Swapping side chains on a minibinder against a copper(I)-binding protein

The target was a copper(I)-binding protein from Rhodobacterales: MKRRFAQGALILQLALWPLAALSQQATGDGDIIVEKLWARATTPGNKAAAVYLTIRNTGQNQIDLIGVRTDRASIETLHKTTTDAQGSVRMSALANLWIAPGESVTLEPGGLHVMLLDLDTPLIEGETLPLRLKFYDGDDLTVIVPILPSDTTGPQP

The starting design was a helical minibinder of 82 residues: DKSKRYEKQLIEIEELLERILEVLESGELPDDEMVEEIEPILYNFSNIIERFKKSKIDDENAQKKIIAIEKKLEKILSILEQ

Here is the predicted structure of the unmutated complex.
Amino acid sequence: MKRRFAQGALILQLALWPLAALSQQATGDGDIIVEKLWARATTPGNKAAAVYLTIRNTGQNQIDLIGVRTDRASIETLHKTTTDAQGSVRMSALANLWIAPGESVTLEPGGLHVMLLDLDTPLIEGETLPLRLKFYDGDDLTVIVPILPSDTTGPQP
Amino acid sequence: DKSKRYEKQLIEIEELLERILEVLESGELPDDEMVEEIEPILYNFSNIIERFKKSKIDDENAQKKIIAIEKKLEKILSILEQ
Repeated sequence: MKRRFAQGALILQLALWPLAALSQQATGDGDIIVEKLWARATTPGNKAAAVYLTIRNTGQNQIDLIGVRTDRASIETLHKTTTDAQGSVRMSALANLWIAPGESVTLEPGGLHVMLLDLDTPLIEGETLPLRLKFYDGDDLTVIVPILPSDTTGPQP
Repeated sequence: DKSKRYEKQLIEIEELLERILEVLESGELPDDEMVEEIEPILYNFSNIIERFKKSKIDDENAQKKIIAIEKKLEKILSILEQ
């Protein structure tokens, strides 16, 4: 009897964790960990969306992110937004993102982000968005991005 | 090797520009929002390509990609200026 209760508690605990893990848990492959993924739901008529995430390099070699792909958009780019001392905002596309050994790069509003253009359907709150991250020296890494409310300012716990 | 490192980047840039061009050539005119998001991409890729041309890369594949990218950039810019 005690063994059955202990197993039942573990199963329930694991079942509850997959939902939380999908929204906040890291996805990794070898030396690459991707975590804190999120995107805002799109407003009606808007075919563009930004995706945010953190990439950690736990290895001893530089990681080069060279592209992003999804079936949900025709155009996927890496963007950087900067604000100068006068408050002027500039946006530029990046051909790649270098992540030094032992470092992390955070994509966040007002900074680096993935831009999706020409979405085939709206991003709906509560759904998920698969992305393929393309690296110079490795296999593609598929990550799952939770879609959060359109007024969200950061990843949800 | 520096030239091999850039070759994969050039492939990704060219493929992205091809998808942009396919969207623009589909017969649907880009709206102002799409133009505003694409133009910074074109500007930065033009600058990246100019830096590659100045770097004296001897790799034949990289040079072919640079030429193809320049043609796509010119074609896309021509469409956006209509």

The site lay mostly on the target's strands, where hydrophobic residues such as I66, I75 and L117 sat among charged ones such as D64, R69 and K134. The binder's first helix ran from target Y136, in a loop, past R69 to I75. Its second helix reached from target D118 across T77 to A93 and A95.

All structures and effects on binding described here were computed, and none was tested by experiment. Each step made one or more swaps in the parent sequence, meaning the best design up to that point. Swaps always name binder residues.

1. The first step paired two swaps on helix 1, Q9Y/L16Y. Binder Q9 had formed a hydrogen bond with target N96, and binder L16 had rested on target I75 and T77. In terms of binding the target, the pair presumably left the binder on par with the parent sequence, and it was not kept. The tyrosine at 9 lay against target I66 and Y136, while the one at 16 met target I75 and E76 and hydrogen-bonded to the E76 backbone. These gains may have merely offset the contacts given up, which included the packing of binder N44 against target A93.

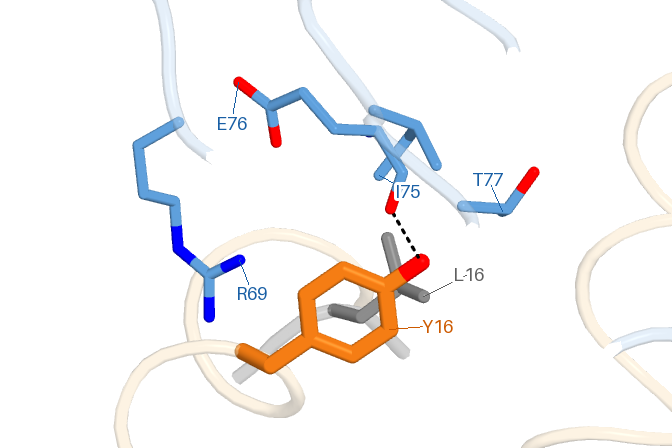
L16Y near target R69, I75, E76 and T77, with the old side chain gray, the new one orange and target residues blue. Only one of the repeated predictions is pictured each time, with dashes for its possible hydrogen bonds; only those that persist from model to model count as bonds in the text.

2. N44S shortened a helix 2 residue that had touched target A93 and hydrogen-bonded to its backbone. The mutant was expected to bind the target more avidly than the parent sequence, and took its place. Serine preserved those interactions, while binder F45 gained contact with target A93 and binder Q9 lost its bond to target N96. A shorter hydrogen-bonding side chain may have let the helix settle closer to the strand.

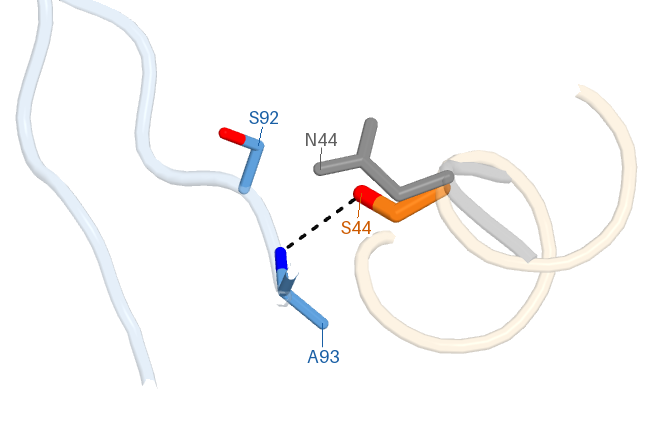
N44S beside target S92 and A93.

3. L16H/F45V changed both contacting helices. The leucine had covered target I75 and T77, and the phenylalanine had leaned on target A93. Against the target, the pair made for a far worse binder in the prediction and was dropped. No reliable bound arrangement emerged, so there were no new contacts to read. A polar ring at 16 or the loss of aromatic bulk at 45 could have been responsible.

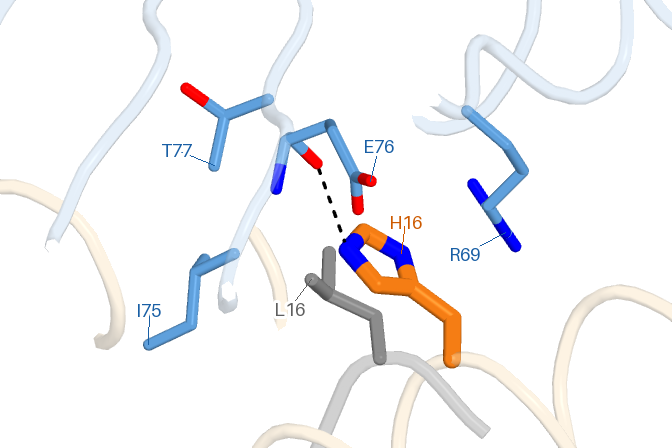
L16H with target R69, I75, E76 and T77.

4. L16T put a small polar residue in place of the same leucine over target I75 and T77. After this swap, the binder was predicted to hold the target more tightly than the parent sequence did, and threonine was carried forward. It formed a hydrogen bond with target R69, which also gained a backbone hydrogen bond with binder E12 and packing from binder E15. Binder M34 picked up target D118, while binder R5 lost its bond to target Y136 and binder R19 stopped packing against target R69. The likely benefit was a better organized polar network around that target arginine.

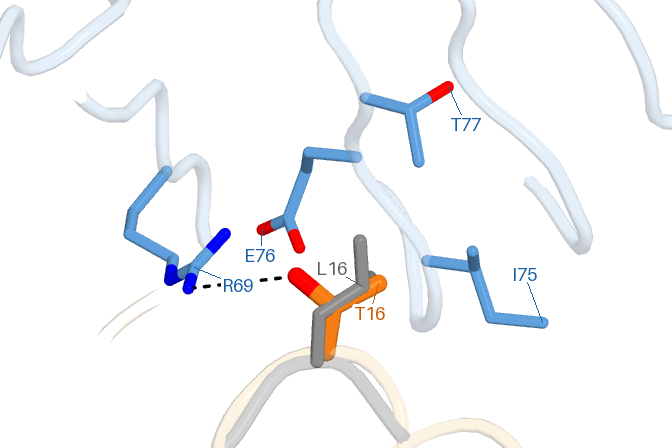
L16T with target R69, I75, E76 and T77.

5. E15A removed a helix 1 glutamate that had lain against target R69. For binding, this presumably put the design about level with the parent sequence, which was retained. Alanine scarcely reached the arginine. Binder E12 and T16 lost their hydrogen bonds to it, and E12 also lost its salt bridge to target K134. The contacts did not explain why these losses cost so little.

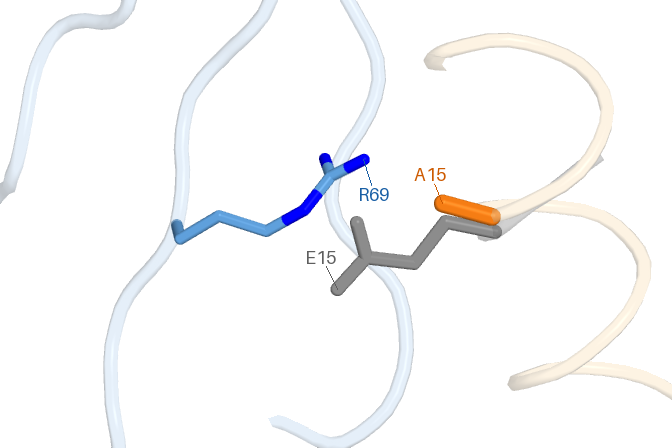
E15A beside target R69.

6. Q9H/I41Y introduced a ring on each contacting helix. Binder Q9 had by then been hydrogen-bonding to target D64 and touching N96, and binder I41 had sat on target T77 and H79. The mutant was expected to bind far less avidly than the parent sequence and was discarded. It could not be placed on the target with confidence. Tyrosine may have been too large for the space over the strand, although the histidine could also have contributed.

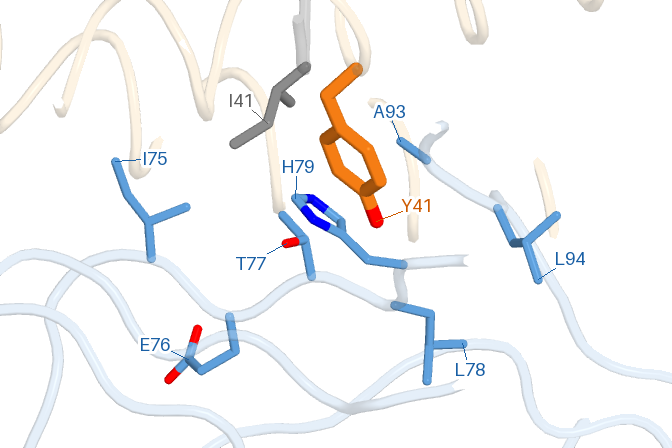
I41Y among target I75, T77, H79, A93 and L94.

7. R19H/E37M replaced two charged residues. Binder R19 had touched target S74, bonded to its backbone and formed a salt bridge with target E76, while lying near the like charge of target R69. Binder E37 had rested on target L117. The pair made for a better predicted binder and became the parent sequence. Histidine kept the backbone bond but not the salt bridge, and methionine contacted target A48 and L117. Relief of charge repulsion and a greasier partner for the target leucine were both plausible causes, and this step did not separate them.

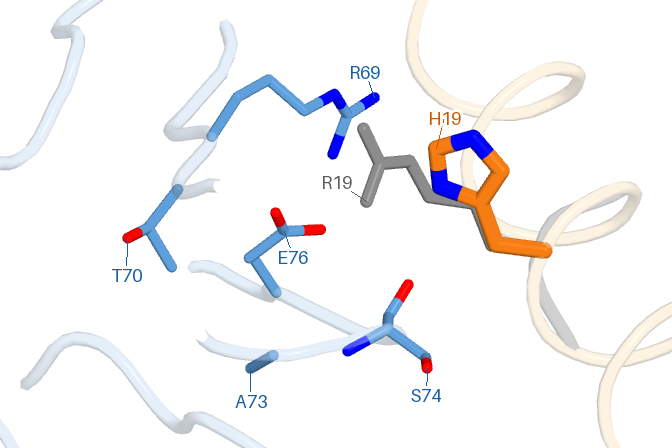
R19H near target R69, S74 and E76.

8. I20E/I41V altered the helix 1 isoleucine on target I75 and the helix 2 isoleucine on target T77 and H79. After these swaps, the modeled binder held on far more loosely than the parent sequence, so neither was kept. No dependable complex was obtained. Burying a carboxylate against a hydrophobic side chain is usually costly, and valine may have left a gap, so either swap could have done the damage.

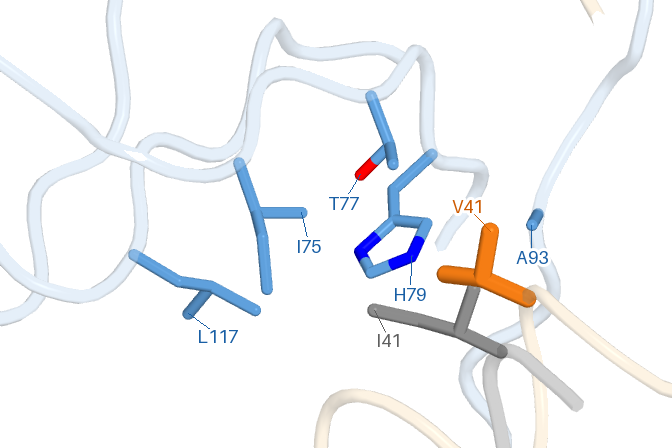
I41V among target I75, T77, H79, A93 and L117.

9. The next step combined E12D/I20R/M34L. Binder E12 had lain against target I66 and K134, with salt bridges to R69 and K134 and a backbone hydrogen bond to R69. Binder I20 had touched target I75, and binder M34 target D118. In terms of binding, the trio presumably made the design far inferior to the parent sequence, and it was rejected. Its position on the target was uncertain. Aspartate may have been too short to span the target's positive charges, or arginine unsuited to target I75, but no swap could be blamed individually.

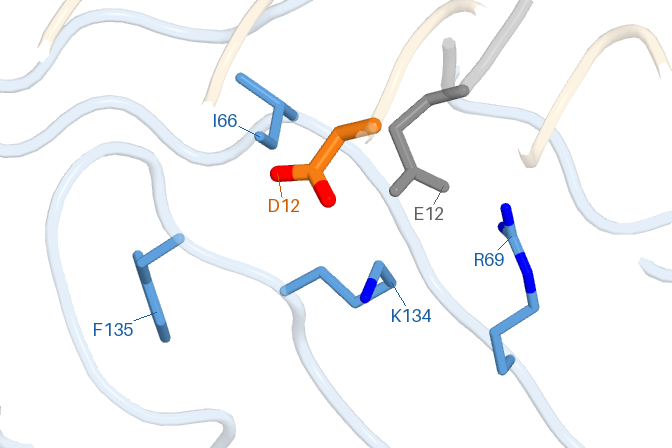
E12D near target I66, R69, K134 and F135.

10. Q9L/E15D/H19Y fell entirely on helix 1. The glutamine had touched target N96, the glutamate had packed and paired its charge with target R69, and the histidine had bonded to the backbone of target S74. The mutant was predicted to bind much less avidly than the parent sequence, which stayed in place. With no trustworthy bound structure, the cause remained open. A shorter acid at 15 or a longer ring at 19 might have upset the polar geometry around target R69 and S74.

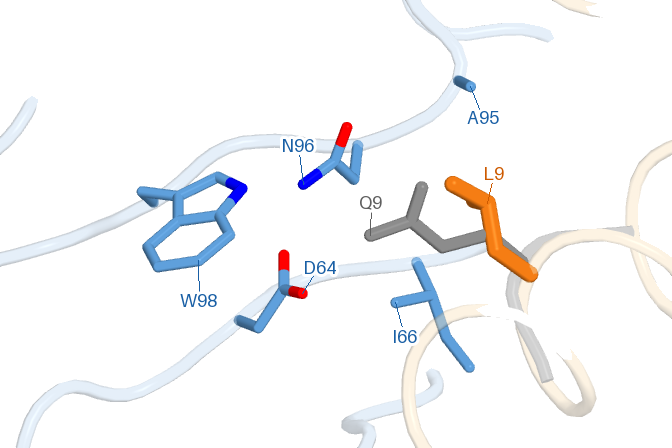
Q9L among target D64, I66, A95, N96 and W98.

11. S78E added a charge on helix 3, where the serine had made no lasting contact with the target. The swap made for an essentially unchanged binder in the prediction and was not adopted. Glutamate found no steady partner either, probably because this position lay outside the interface.

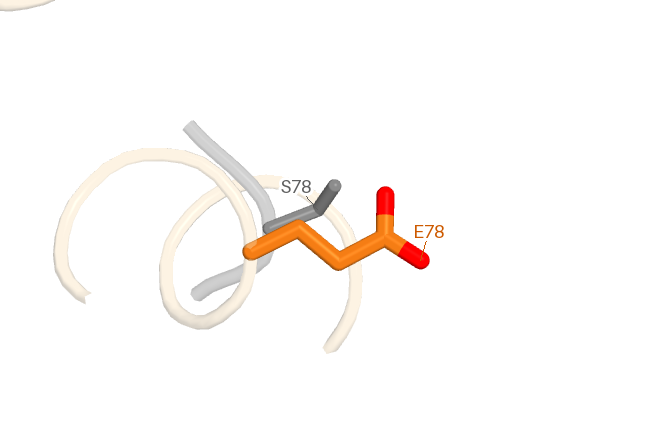
S78E, with no target residue near enough to be drawn.

12. P40I/F45Y changed helix 2, where the proline had only grazed target M91 and the phenylalanine had rested on target A93. After these swaps, the binder was expected to grip the target more tightly than the parent sequence did, and both were carried forward. Isoleucine packed against target M91, and tyrosine stayed on A93. Binder M37 traded target A48 for M91, binder R5 reached target W98, and binder V23 reached target I75. Fuller cover of the target methionine and a more regular helix without proline may have helped, though the tyrosine's share was unknown.

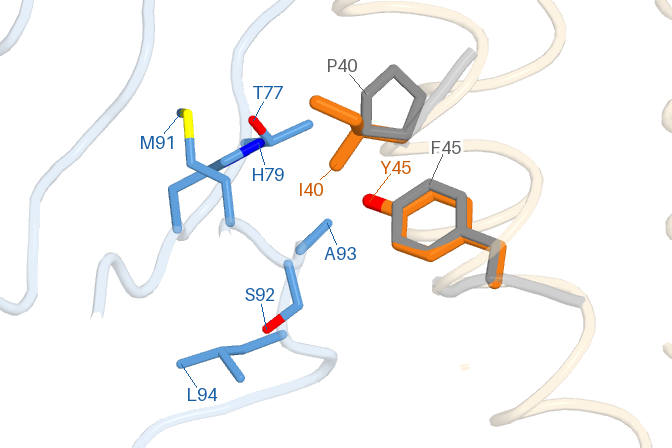
P40I/F45Y near target T77, H79, M91 and A93.

13. R5L/Q9I/M34L touched both ends of the interface. Binder R5 had formed a salt bridge with target D64 and contacted W98 and Y136. Binder Q9 had met target I66 and N96, and binder M34 target D118. In terms of binding the target, the set presumably made the binder superior to the parent sequence, which it replaced. The leucine at 5 lay against target D64 and Y136, the isoleucine at 9 against target I66, A95 and N96, and the leucine at 34 against target L117. Binder K4 also gained packing with target Y136, as did binder I38 with target I75. Together, the added nonpolar contacts seemed to outweigh the lost salt bridge.

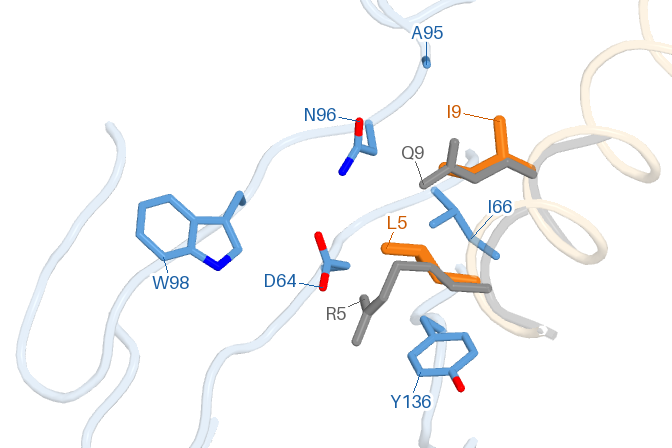
R5L/Q9I among target D64, I66, A95, N96, W98 and Y136.

14. I38V trimmed a helix 2 residue that had touched target I75. The mutant was expected to bind much as the parent sequence did, and isoleucine stayed. Valine had no persistent contact, and binder V23 also lost touch with target I75. Those contacts apparently added little, perhaps because binder I20 still covered the same spot.

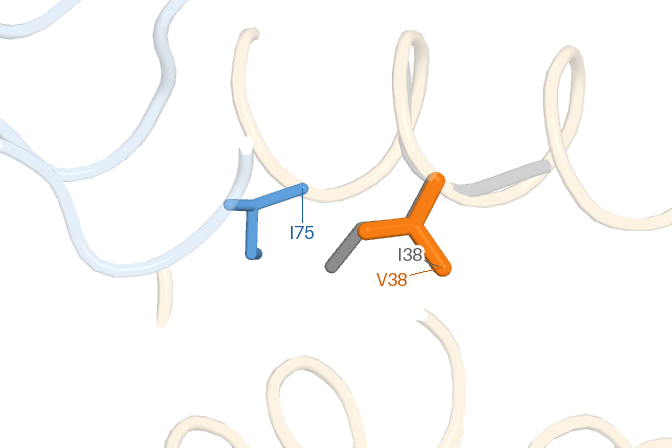
I38V beside target I75.

15. K4G removed a side chain near the start of helix 1 that had leaned on target Y136. Against the target, this made for a binder of about the same computed strength, and it was not kept. Glycine hardly reached the tyrosine, which suggested that the lysine's contact at the rim was dispensable.

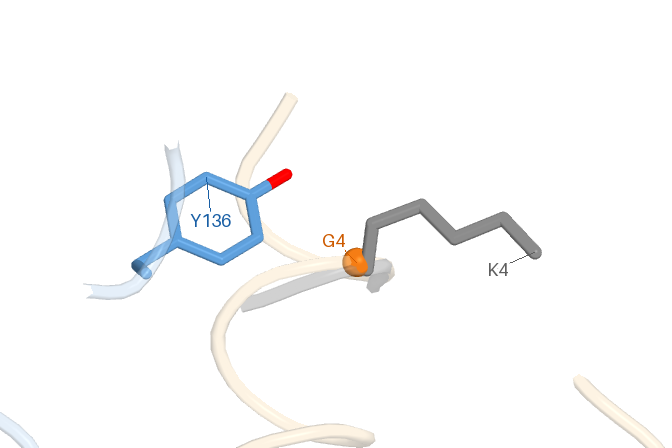
K4G beside target Y136.

16. L5M exchanged the helix 1 leucine lying on target D64 and Y136. After the swap, the modeled binder held on about as tightly as the parent sequence, so leucine remained. Methionine touched the same target residues, and the position seemed to accept either a branched or a flexible nonpolar chain of this size.

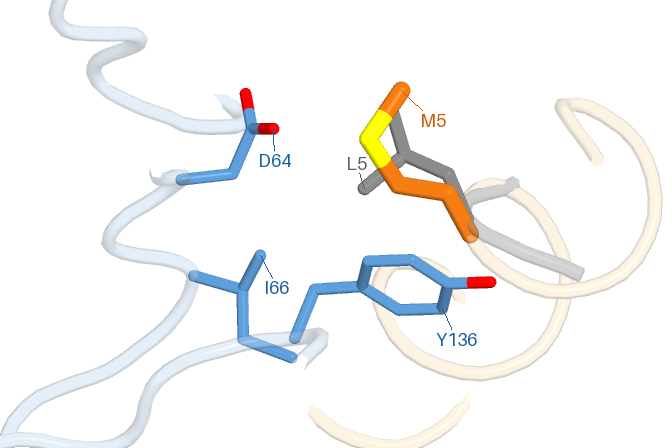
L5M near target D64, I66 and Y136.

17. T16W/I38S replaced the threonine that had hydrogen-bonded to target R69 and the isoleucine that had met target I75. The mutant was predicted to bind far less avidly than the parent sequence and was set aside. No convincing placement on the target was found. Since trimming position 38 had been tolerated, crowding by tryptophan was a reasonable suspect. However, tyrosine had fitted at 16 in an earlier background, and serine was a more drastic change at 38 than valine.

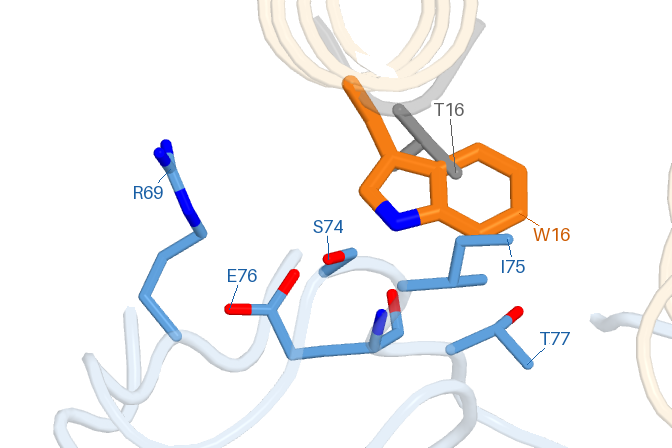
T16W among target R69, S74, I75, E76 and T77.

18. D1S/K4L/L34I changed the binder's first residue, which had only brushed target Y136, along with the lysine on that same tyrosine and the leucine on target L117. For binding, the set presumably left the design on par with the parent sequence, and it was not adopted. Binder S1 made a backbone hydrogen bond with target Y136, binder L4 packed against that residue, and binder I34 met target A48 and L117. Binder M37 lost contact with target H79, so small gains and losses may have canceled.

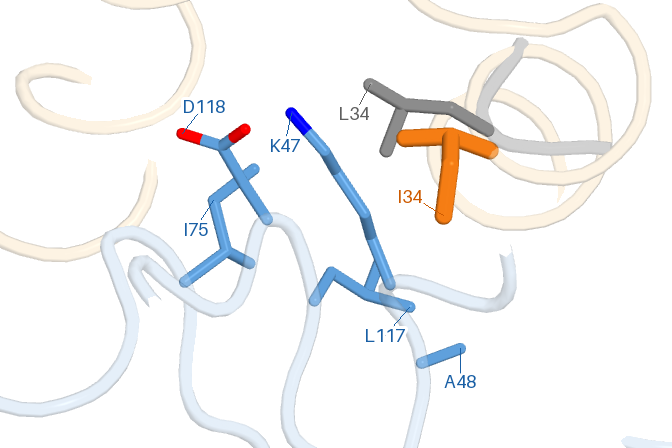
L34I near target K47, A48, I75, L117 and D118.

The best design overall came from step 13 and carried R5L/Q9I/L16T/R19H/M34L/E37M/P40I/N44S/F45Y. It was predicted to bind far better than the starting design, with a confidently modeled interface.

Its sequence was: DKSKLYEKILIEIEETLEHILEVLESGELPDDELVEMIEIILYSYSNIIERFKKSKIDDENAQKKIIAIEKKLEKILSILEQ

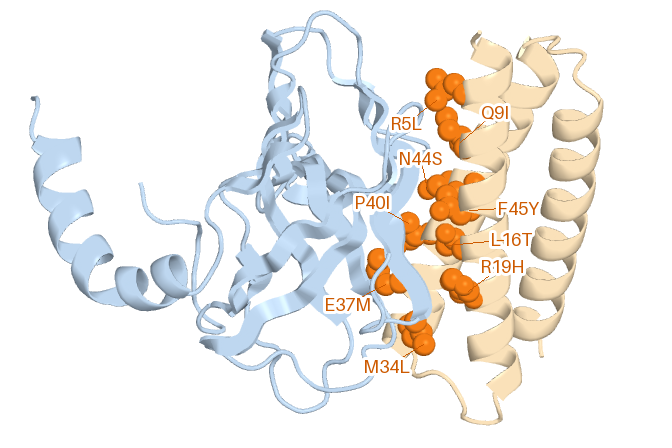
The whole final complex, with the target pale blue, the binder pale orange and side chains that differ from the start shown as orange spheres.

Against this target, the predictions favored a polar center on helix 1, flanked by nonpolar packing. Binder E12 bridged target R69 and K134, a small hydroxyl residue at 16 bonded to target R69, and histidine at 19 reached the backbone of target S74 without arginine's fixed positive charge. On helix 2, serine at 44 suited the backbone of target A93. T16 and S44 had the clearest support, since each was introduced alone.

Around these, the predictions favored aliphatic side chains or methionine: binder 5 and 9 near target Y136 and I66, binder 20 on target I75, binder 34, 37 and 40 over target L117 and M91, and binder 41 on target T77. An aromatic ring at binder 45 covered target A93. The evidence for these came from combined swaps. Binder positions 4, 15 and 78 tolerated the single swaps tried, as did 38 with valine.

The changes to avoid, on predicted binding, were a charge at binder 20, a larger or smaller residue at 41, shortened acids at 12 and 15, histidine or tryptophan at 16, tyrosine at 19, serine at 38 and valine at 45. Each appeared only in a combination that fared far worse, as did histidine and leucine at 9, so each remained a suspect rather than a proven cause.